# Design review: an antibody Fv against GrpE

The target was nucleotide exchange factor GrpE from a Chloroflexota bacterium.

Target sequence, possibly a single domain: MPDQQNDLRATEESIQRDADTLKRLEEEKTDLDPRDARVDRISEQVEEVAKGLRDKAVAERELSHEI

Starting Fv, with each chain numbered sequentially: VH: QVQLPESGPRLVKPSETLSLTCSVSGESINYVHSGWTWIRQHPGKGLEWIGNILYNGRTNYSPSLKTRLTISIDTSKNQFYLRLNSATAADTAVYYCARAYILRLPGIPLYIDIDVWGQGTTVTVSS VL: DIVMTQSPLSLPVTPGEPASISCRSSQSLLNFLGLTFLDWYLQKPGQSPQLLIYLVSARFSGVPDRFSGSGSGTYFTLKISRVEAEDVGVYYCMQSLKSPPTFGQGTKVEIK

In silico complex, binder last:
Amino acid sequence: MPDQQNDLRATEESIQRDADTLKRLEEEKTDLDPRDARVDRISEQVEEVAKGLRDKAVAERELSHEI
Amino acid sequence: QVQLPESGPRLVKPSETLSLTCSVSGESINYVHSGWTWIRQHPGKGLEWIGNILYNGRTNYSPSLKTRLTISIDTSKNQFYLRLNSATAADTAVYYCARAYILRLPGIPLYIDIDVWGQGTTVTVSS
Amino acid sequence: DIVMTQSPLSLPVTPGEPASISCRSSQSLLNFLGLTFLDWYLQKPGQSPQLLIYLVSARFSGVPDRFSGSGSGTYFTLKISRVEAEDVGVYYCMQSLKSPPTFGQGTKVEIK
């Protein structure tokens, strides 16, 4: 129905944002000394964003199946 | 609901072209999250991915078959096709058409899974 | 091509017992977004394959919760907590990280 189509589009857009965020975080980490305290913080952010992205991919797949 | 019957000749002579049709019902073939896929299974053996085609005509082919392989789509008939030139006995198999789910990311469609399979059609390549 | 190796290739079971099938890939199935592209399929006798598990551990719609998937990197496991007679058939793992997607050799599960 229309609500499912809107939910699918919103999920796709959120996945795109997470992918862009992961790119930016990995680029920032690349130039740092491995012992820099920021490396640990960025790695935690990457793990959180990646876990969220997986949950959204599962949700999008389920929405697409219904459509 | 979604159904993917395969059709085409069941006997193909060596050196001739193996041609199959998949008729998609219950869904538009023009759907952006679907990858229209061919998979085969040799007698008594496992599964081999052949290739796919997306709604926009983009194809991906197994490297081992690429030089002999054409997959095409006809949106007006809601069908997609397999064409494998220069058939040999090694091409004897059950052929499945299938729907794969595509995760759309910037610039790169990613296959996640294959959730709808046709019933399969046996093609024998023999003299 | 990524090589997928299943173990065991044959698995006789008694109904009600647990079953476990492993799958190893020749390289990591993790992509840059943190997704791991590993599926499990069941082909029942005389039938087409059917999807059970995708993205390592996500159960496909309608798949009973006695099926569970786990693993990371290059080693993955499908578990059936209590095997039922309807679970017989050949189980395949598949990777879709790299083209061409490739399947394991299959594990034949049959009633003892």

Nothing was measured in a lab: the structures were predicted, and each effect was judged by a computed interface score.

## The surroundings of target R61 and R54

The first variant changed heavy-chain D to G at position 113 and was predicted to be beneficial. D113 had formed a salt bridge with target R61. The glycine hydrogen-bonded to R61 through its backbone instead, as did heavy-chain I112, so removing the side chain may have let the loop settle around the arginine. This became the working design.

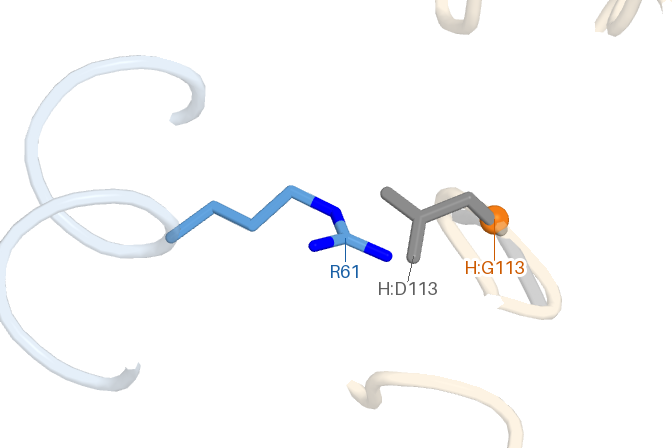
Heavy-chain D to G at position 113 beside target R61, with the old side chain gray, the new residue orange and the target blue. Here and below, any dashes link polar atoms that lie close in one sampled model; a bond that most other predictions lack is treated as absent in the text.

Light-chain L to Y at position 35 was predicted to be strongly deleterious and was dropped. L35 had rested against target L53 and R54. The variant could not be placed reliably, so crowding by the larger ring is only a possible explanation.

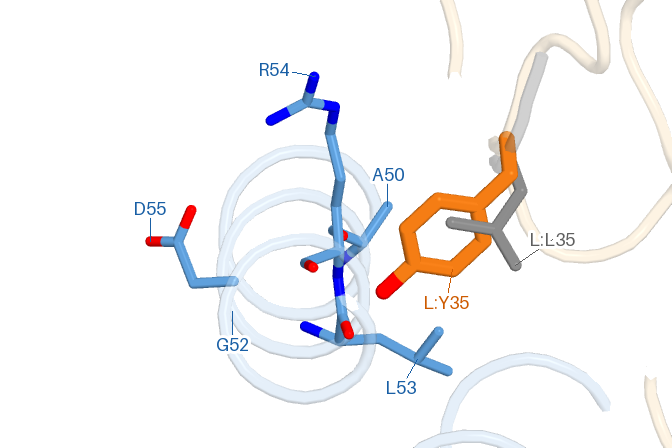
Light-chain L to Y at position 35, overlaid on the earlier pose near target L53 and R54.

Changing light-chain Y to E at position 54 was far inferior by the score. This framework tyrosine had lain against target R61. Although glutamate could in principle pair with arginine, no dependable pose emerged, suggesting that charge could not replace the ring's flat surface.

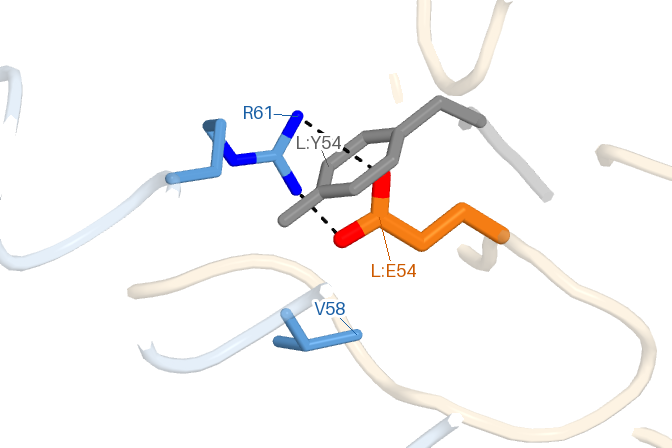
Light-chain Y to E at position 54, with target V58 and R61.

## CDR-H3 and CDR-L2 along the target helices

Heavy-chain Y to D at position 101 was predicted to be very harmful. Y101 had hydrogen-bonded to target E60 and leaned against R61 and S64. The new pose was uncertain, but aspartate would remove the ring and bring a negative charge near E60.

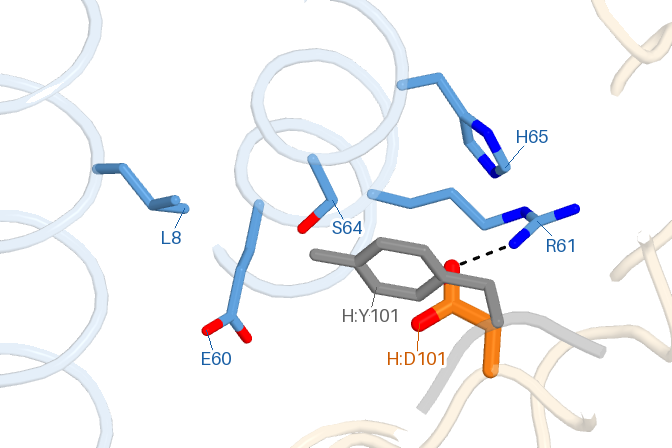
Heavy-chain Y to D at position 101, near target E60, R61 and S64.

The next variant combined heavy-chain R to Y at position 104 with light-chain L to F at position 55, and scored as far inferior. R104 had only grazed target E12 and E60, while L55 had touched target R54 and made a backbone hydrogen bond to it. With no trustworthy pose, neither edit could be singled out.

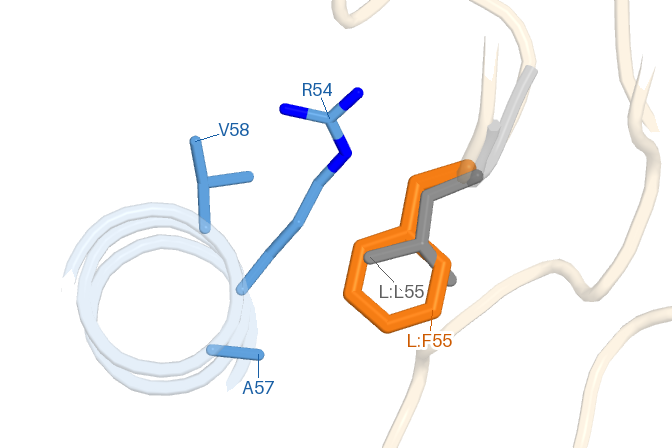
Light-chain L to F at position 55, overlaid on the earlier pose near target R54, A57 and V58.

Heavy-chain Y to F at position 101 was predicted to be strongly deleterious. No reliable pose remained, although phenylalanine lacks only the hydroxyl. That pointed to the hydrogen bond with target E60 as an important part of the tyrosine's role.

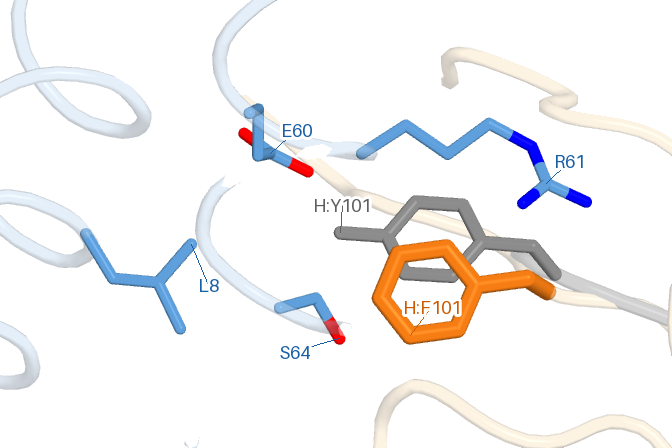
Heavy-chain Y to F at position 101, overlaid on the earlier pose near target E60, R61 and S64.

For heavy-chain D to W at position 115, the predicted effect was very harmful. D115 had formed a salt bridge with target R61, which a bulky, uncharged indole cannot supply. That loss is a plausible cause, though the variant's placement was unresolved.

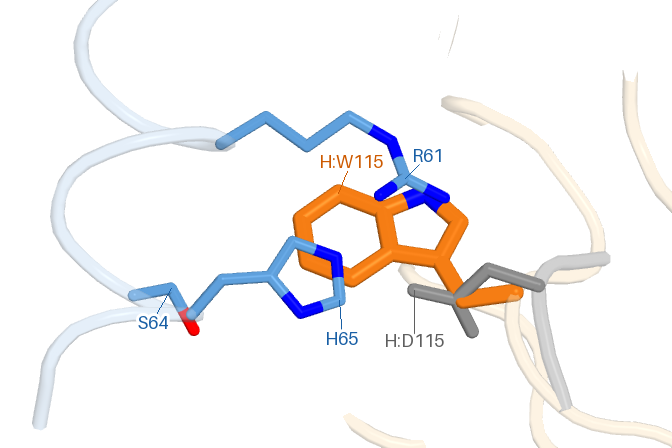
Heavy-chain D to W at position 115, overlaid on the earlier pose near target R61, S64 and H65.

Heavy-chain Y to W at position 101 was inferior by the score. Tryptophan lay against target E60, R61 and S64, and heavy-chain L103 gained contact with target I15, but the hydrogen bond moved from E60 to S64. A ring that can still donate a hydrogen bond may explain why it cost less than aspartate or phenylalanine. The working design kept Y101.

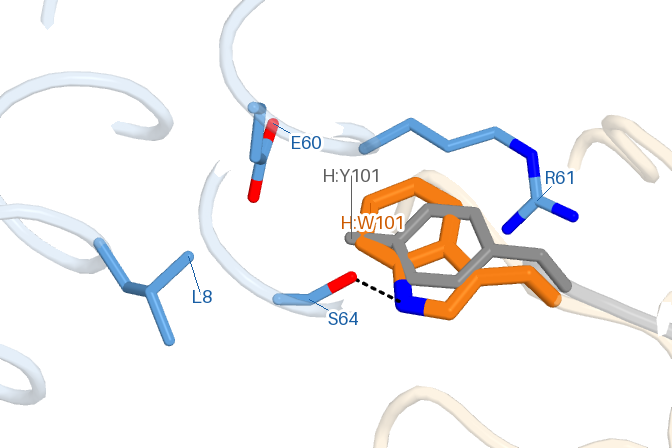
Heavy-chain Y to W at position 101, with target L8, E60, R61 and S64.

## CDR-L1 and the hydrophobic patch

Two light-chain edits, L to Y at position 33 and G to F at position 34, were together predicted to be helpful. Y33 kept the leucine's contacts with target A19, L22 and L53. F34 covered target V46 and A50, where glycine had scarcely reached A50. Light-chain F32 also met target K23, while heavy-chain L105 left target Q16. Fuller coverage of this nonpolar patch may have helped, though this variant could not apportion the credit. Both edits were carried forward.

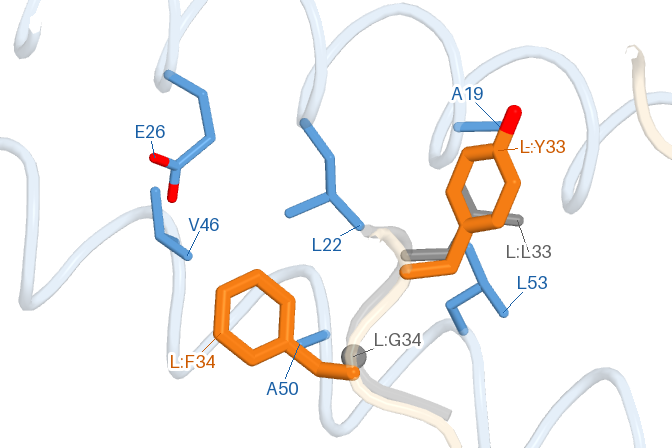
Light-chain L to Y at position 33 and G to F at position 34, with target A19, L22, V46, A50 and L53.

## The heavy-chain loops and their neighbours

Heavy-chain I to T at position 112 was far superior by the score and joined the working design. I112 had touched target R61 and bonded to it through the backbone, whereas T112 had no stable target contact. Elsewhere, heavy-chain Y31 gained packing and a hydrogen bond at target S64, and heavy-chain H33 reached target L8. Heavy-chain Y101, L105 and P106 lost contact with target S64, I15 and Q16, respectively. The benefit was probably indirect, perhaps a loop adjustment that engaged CDR-H1.

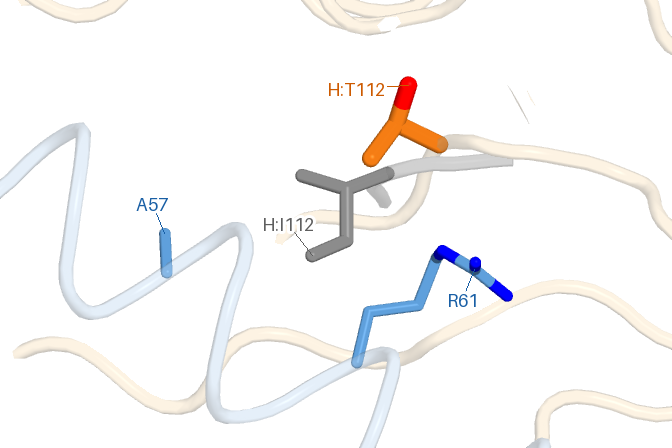
Heavy-chain I to T at position 112, with target A57 and R61.

Heavy-chain R to E at position 104, paired with light-chain S to H at position 61, was predicted to be strongly deleterious. R104 had by then formed a salt bridge with target E12 and a backbone hydrogen bond to Q16, and S61 had bonded to target E66. Neither replacement held a contact, and the pose changed. Repulsion from E12 may have contributed, but the edits were not separated.

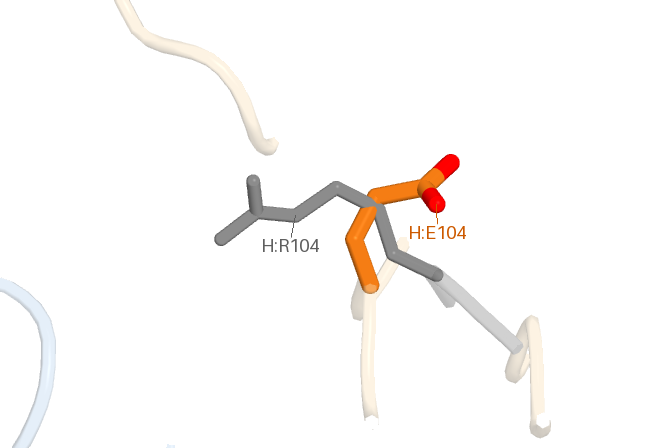
Heavy-chain R to E at position 104, with the old binder overlaid on the new pose and no target residue close enough to draw.

Changing heavy-chain S to R at position 34 scored as far inferior. Serine had hydrogen-bonded to target H65. Arginine engaged target S64 instead, and heavy-chain Y31 and H33 lost their contacts there. The long side chain appeared to displace its neighbours, and gains elsewhere, including a bond from light-chain Y54 to target E62, did not compensate.

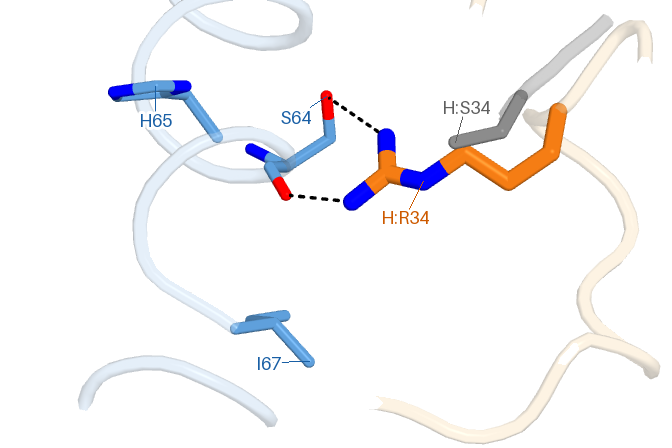
Heavy-chain S to R at position 34, with target S64, H65 and I67.

## The light-chain face

Light-chain L to A at position 55 together with S to D at position 57 was predicted to be harmful. A55 kept the backbone bond to target R54, and D57 turned serine's hydrogen bond with R54 into a salt bridge. However, heavy-chain R104 lost its bridge to target E12, and light-chain S61 and F34 lost target E66 and L22. These distant losses may have outweighed the gains, with neither edit isolated as the cause.

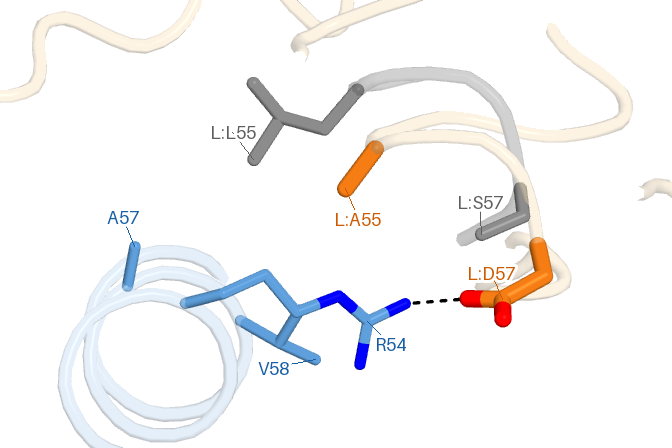
Light-chain L to A at position 55 and S to D at position 57, with target R54, A57 and V58.

Light-chain Y to N at position 54 was far inferior by the score. Asparagine still touched and hydrogen-bonded to target R61 but no longer reached V58, and the CDR-H1 contacts were rearranged. As with glutamate, the result suggested that a polar group could not stand in for the ring.

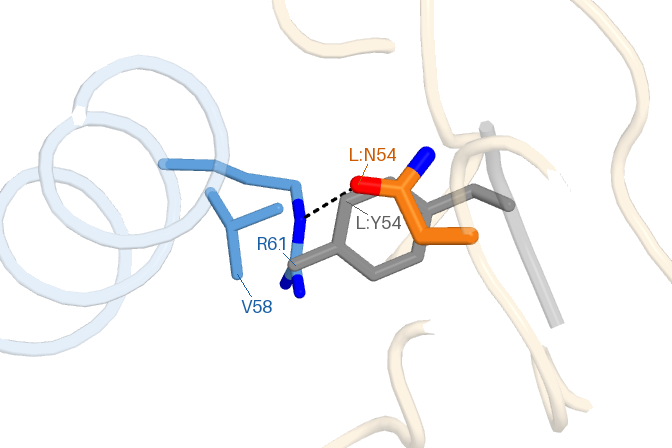
Light-chain Y to N at position 54, with target V58 and R61.

Reverting light-chain F to G at position 34 was predicted to be neutral. Contacts with target L22, E26, V46 and A50 shrank to a faint touch on A50, while light-chain F32 and L35 picked up target E26 and L53. The phenylalanine thus seemed dispensable here, hinting that light-chain Y33 had supplied the earlier paired gain. The working design retained F34.

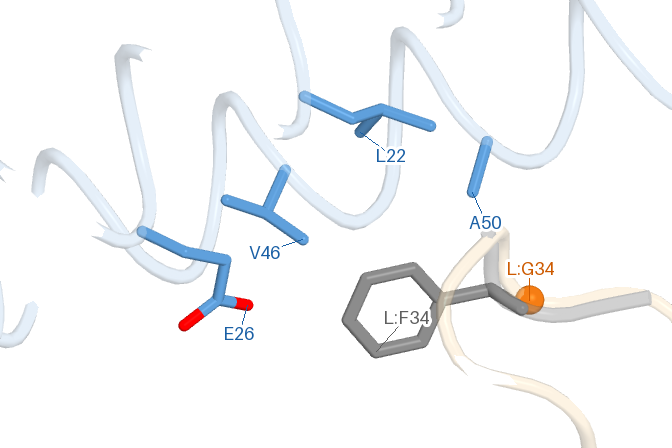
Light-chain F to G at position 34, with target L22, E26, V46 and A50.

## The tip and base of CDR-H3

Heavy-chain L to Y at position 105 with D to A at position 115 was predicted to be very harmful. L105 had only brushed target I15, Q16 and A19, whereas D115 had a salt bridge to target R61 and a hydrogen bond to H65. No reliable pose was found. Loss of the acid would fit the earlier tryptophan result at 115, but crowding by Y105 could not be excluded.

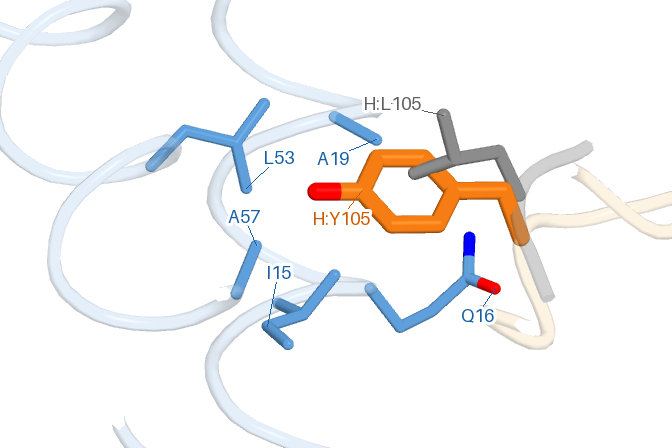
Heavy-chain L to Y at position 105, near target I15, Q16 and A19.

## The whole interface

The best design carried heavy-chain T112 and G113 with light-chain Y33 and F34. It was far superior to the start by the score, and its interface was predicted with confidence.

Final sequence: VH: QVQLPESGPRLVKPSETLSLTCSVSGESINYVHSGWTWIRQHPGKGLEWIGNILYNGRTNYSPSLKTRLTISIDTSKNQFYLRLNSATAADTAVYYCARAYILRLPGIPLYTGIDVWGQGTTVTVSS VL: DIVMTQSPLSLPVTPGEPASISCRSSQSLLNFYFLTFLDWYLQKPGQSPQLLIYLVSARFSGVPDRFSGSGSGTYFTLKISRVEAEDVGVYYCMQSLKSPPTFGQGTKVEIK

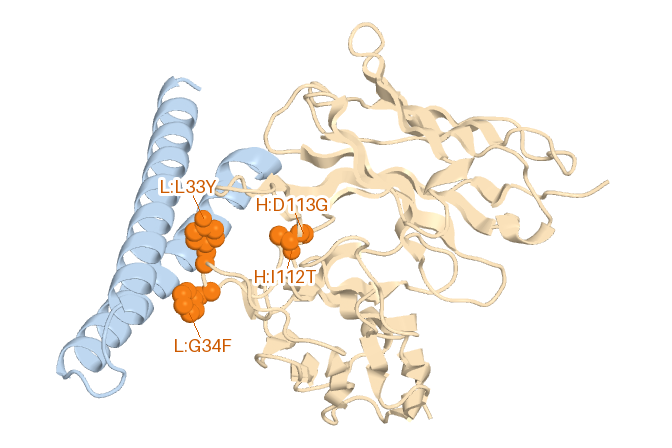
The final complex, with the target pale blue, the binder pale orange and side chains that differ from the start as orange spheres.

The predictions favored a binder anchored around target E60 and R61. That meant a hydroxyl-bearing ring at heavy-chain 101, an acid at heavy-chain 115 and a tyrosine ring at light-chain 54. They also favored threonine and glycine at heavy-chain 112 and 113, and a small polar residue at heavy-chain 34 facing target H65. On the nonpolar patch around target L22 and L53, tyrosine at light-chain 33 appeared suitable, while bulk at light-chain 34 was optional. Arginine at heavy-chain 104, opposite target E12, was supported only by paired edits.

The predictions disfavored replacing either anchoring tyrosine, removing the acid at heavy-chain 115, or adding bulk at heavy-chain 34 or light-chain 35. Salt bridges alone were a poor guide: one variant improved while losing a bridge to target R61, and another declined while gaining one to target R54.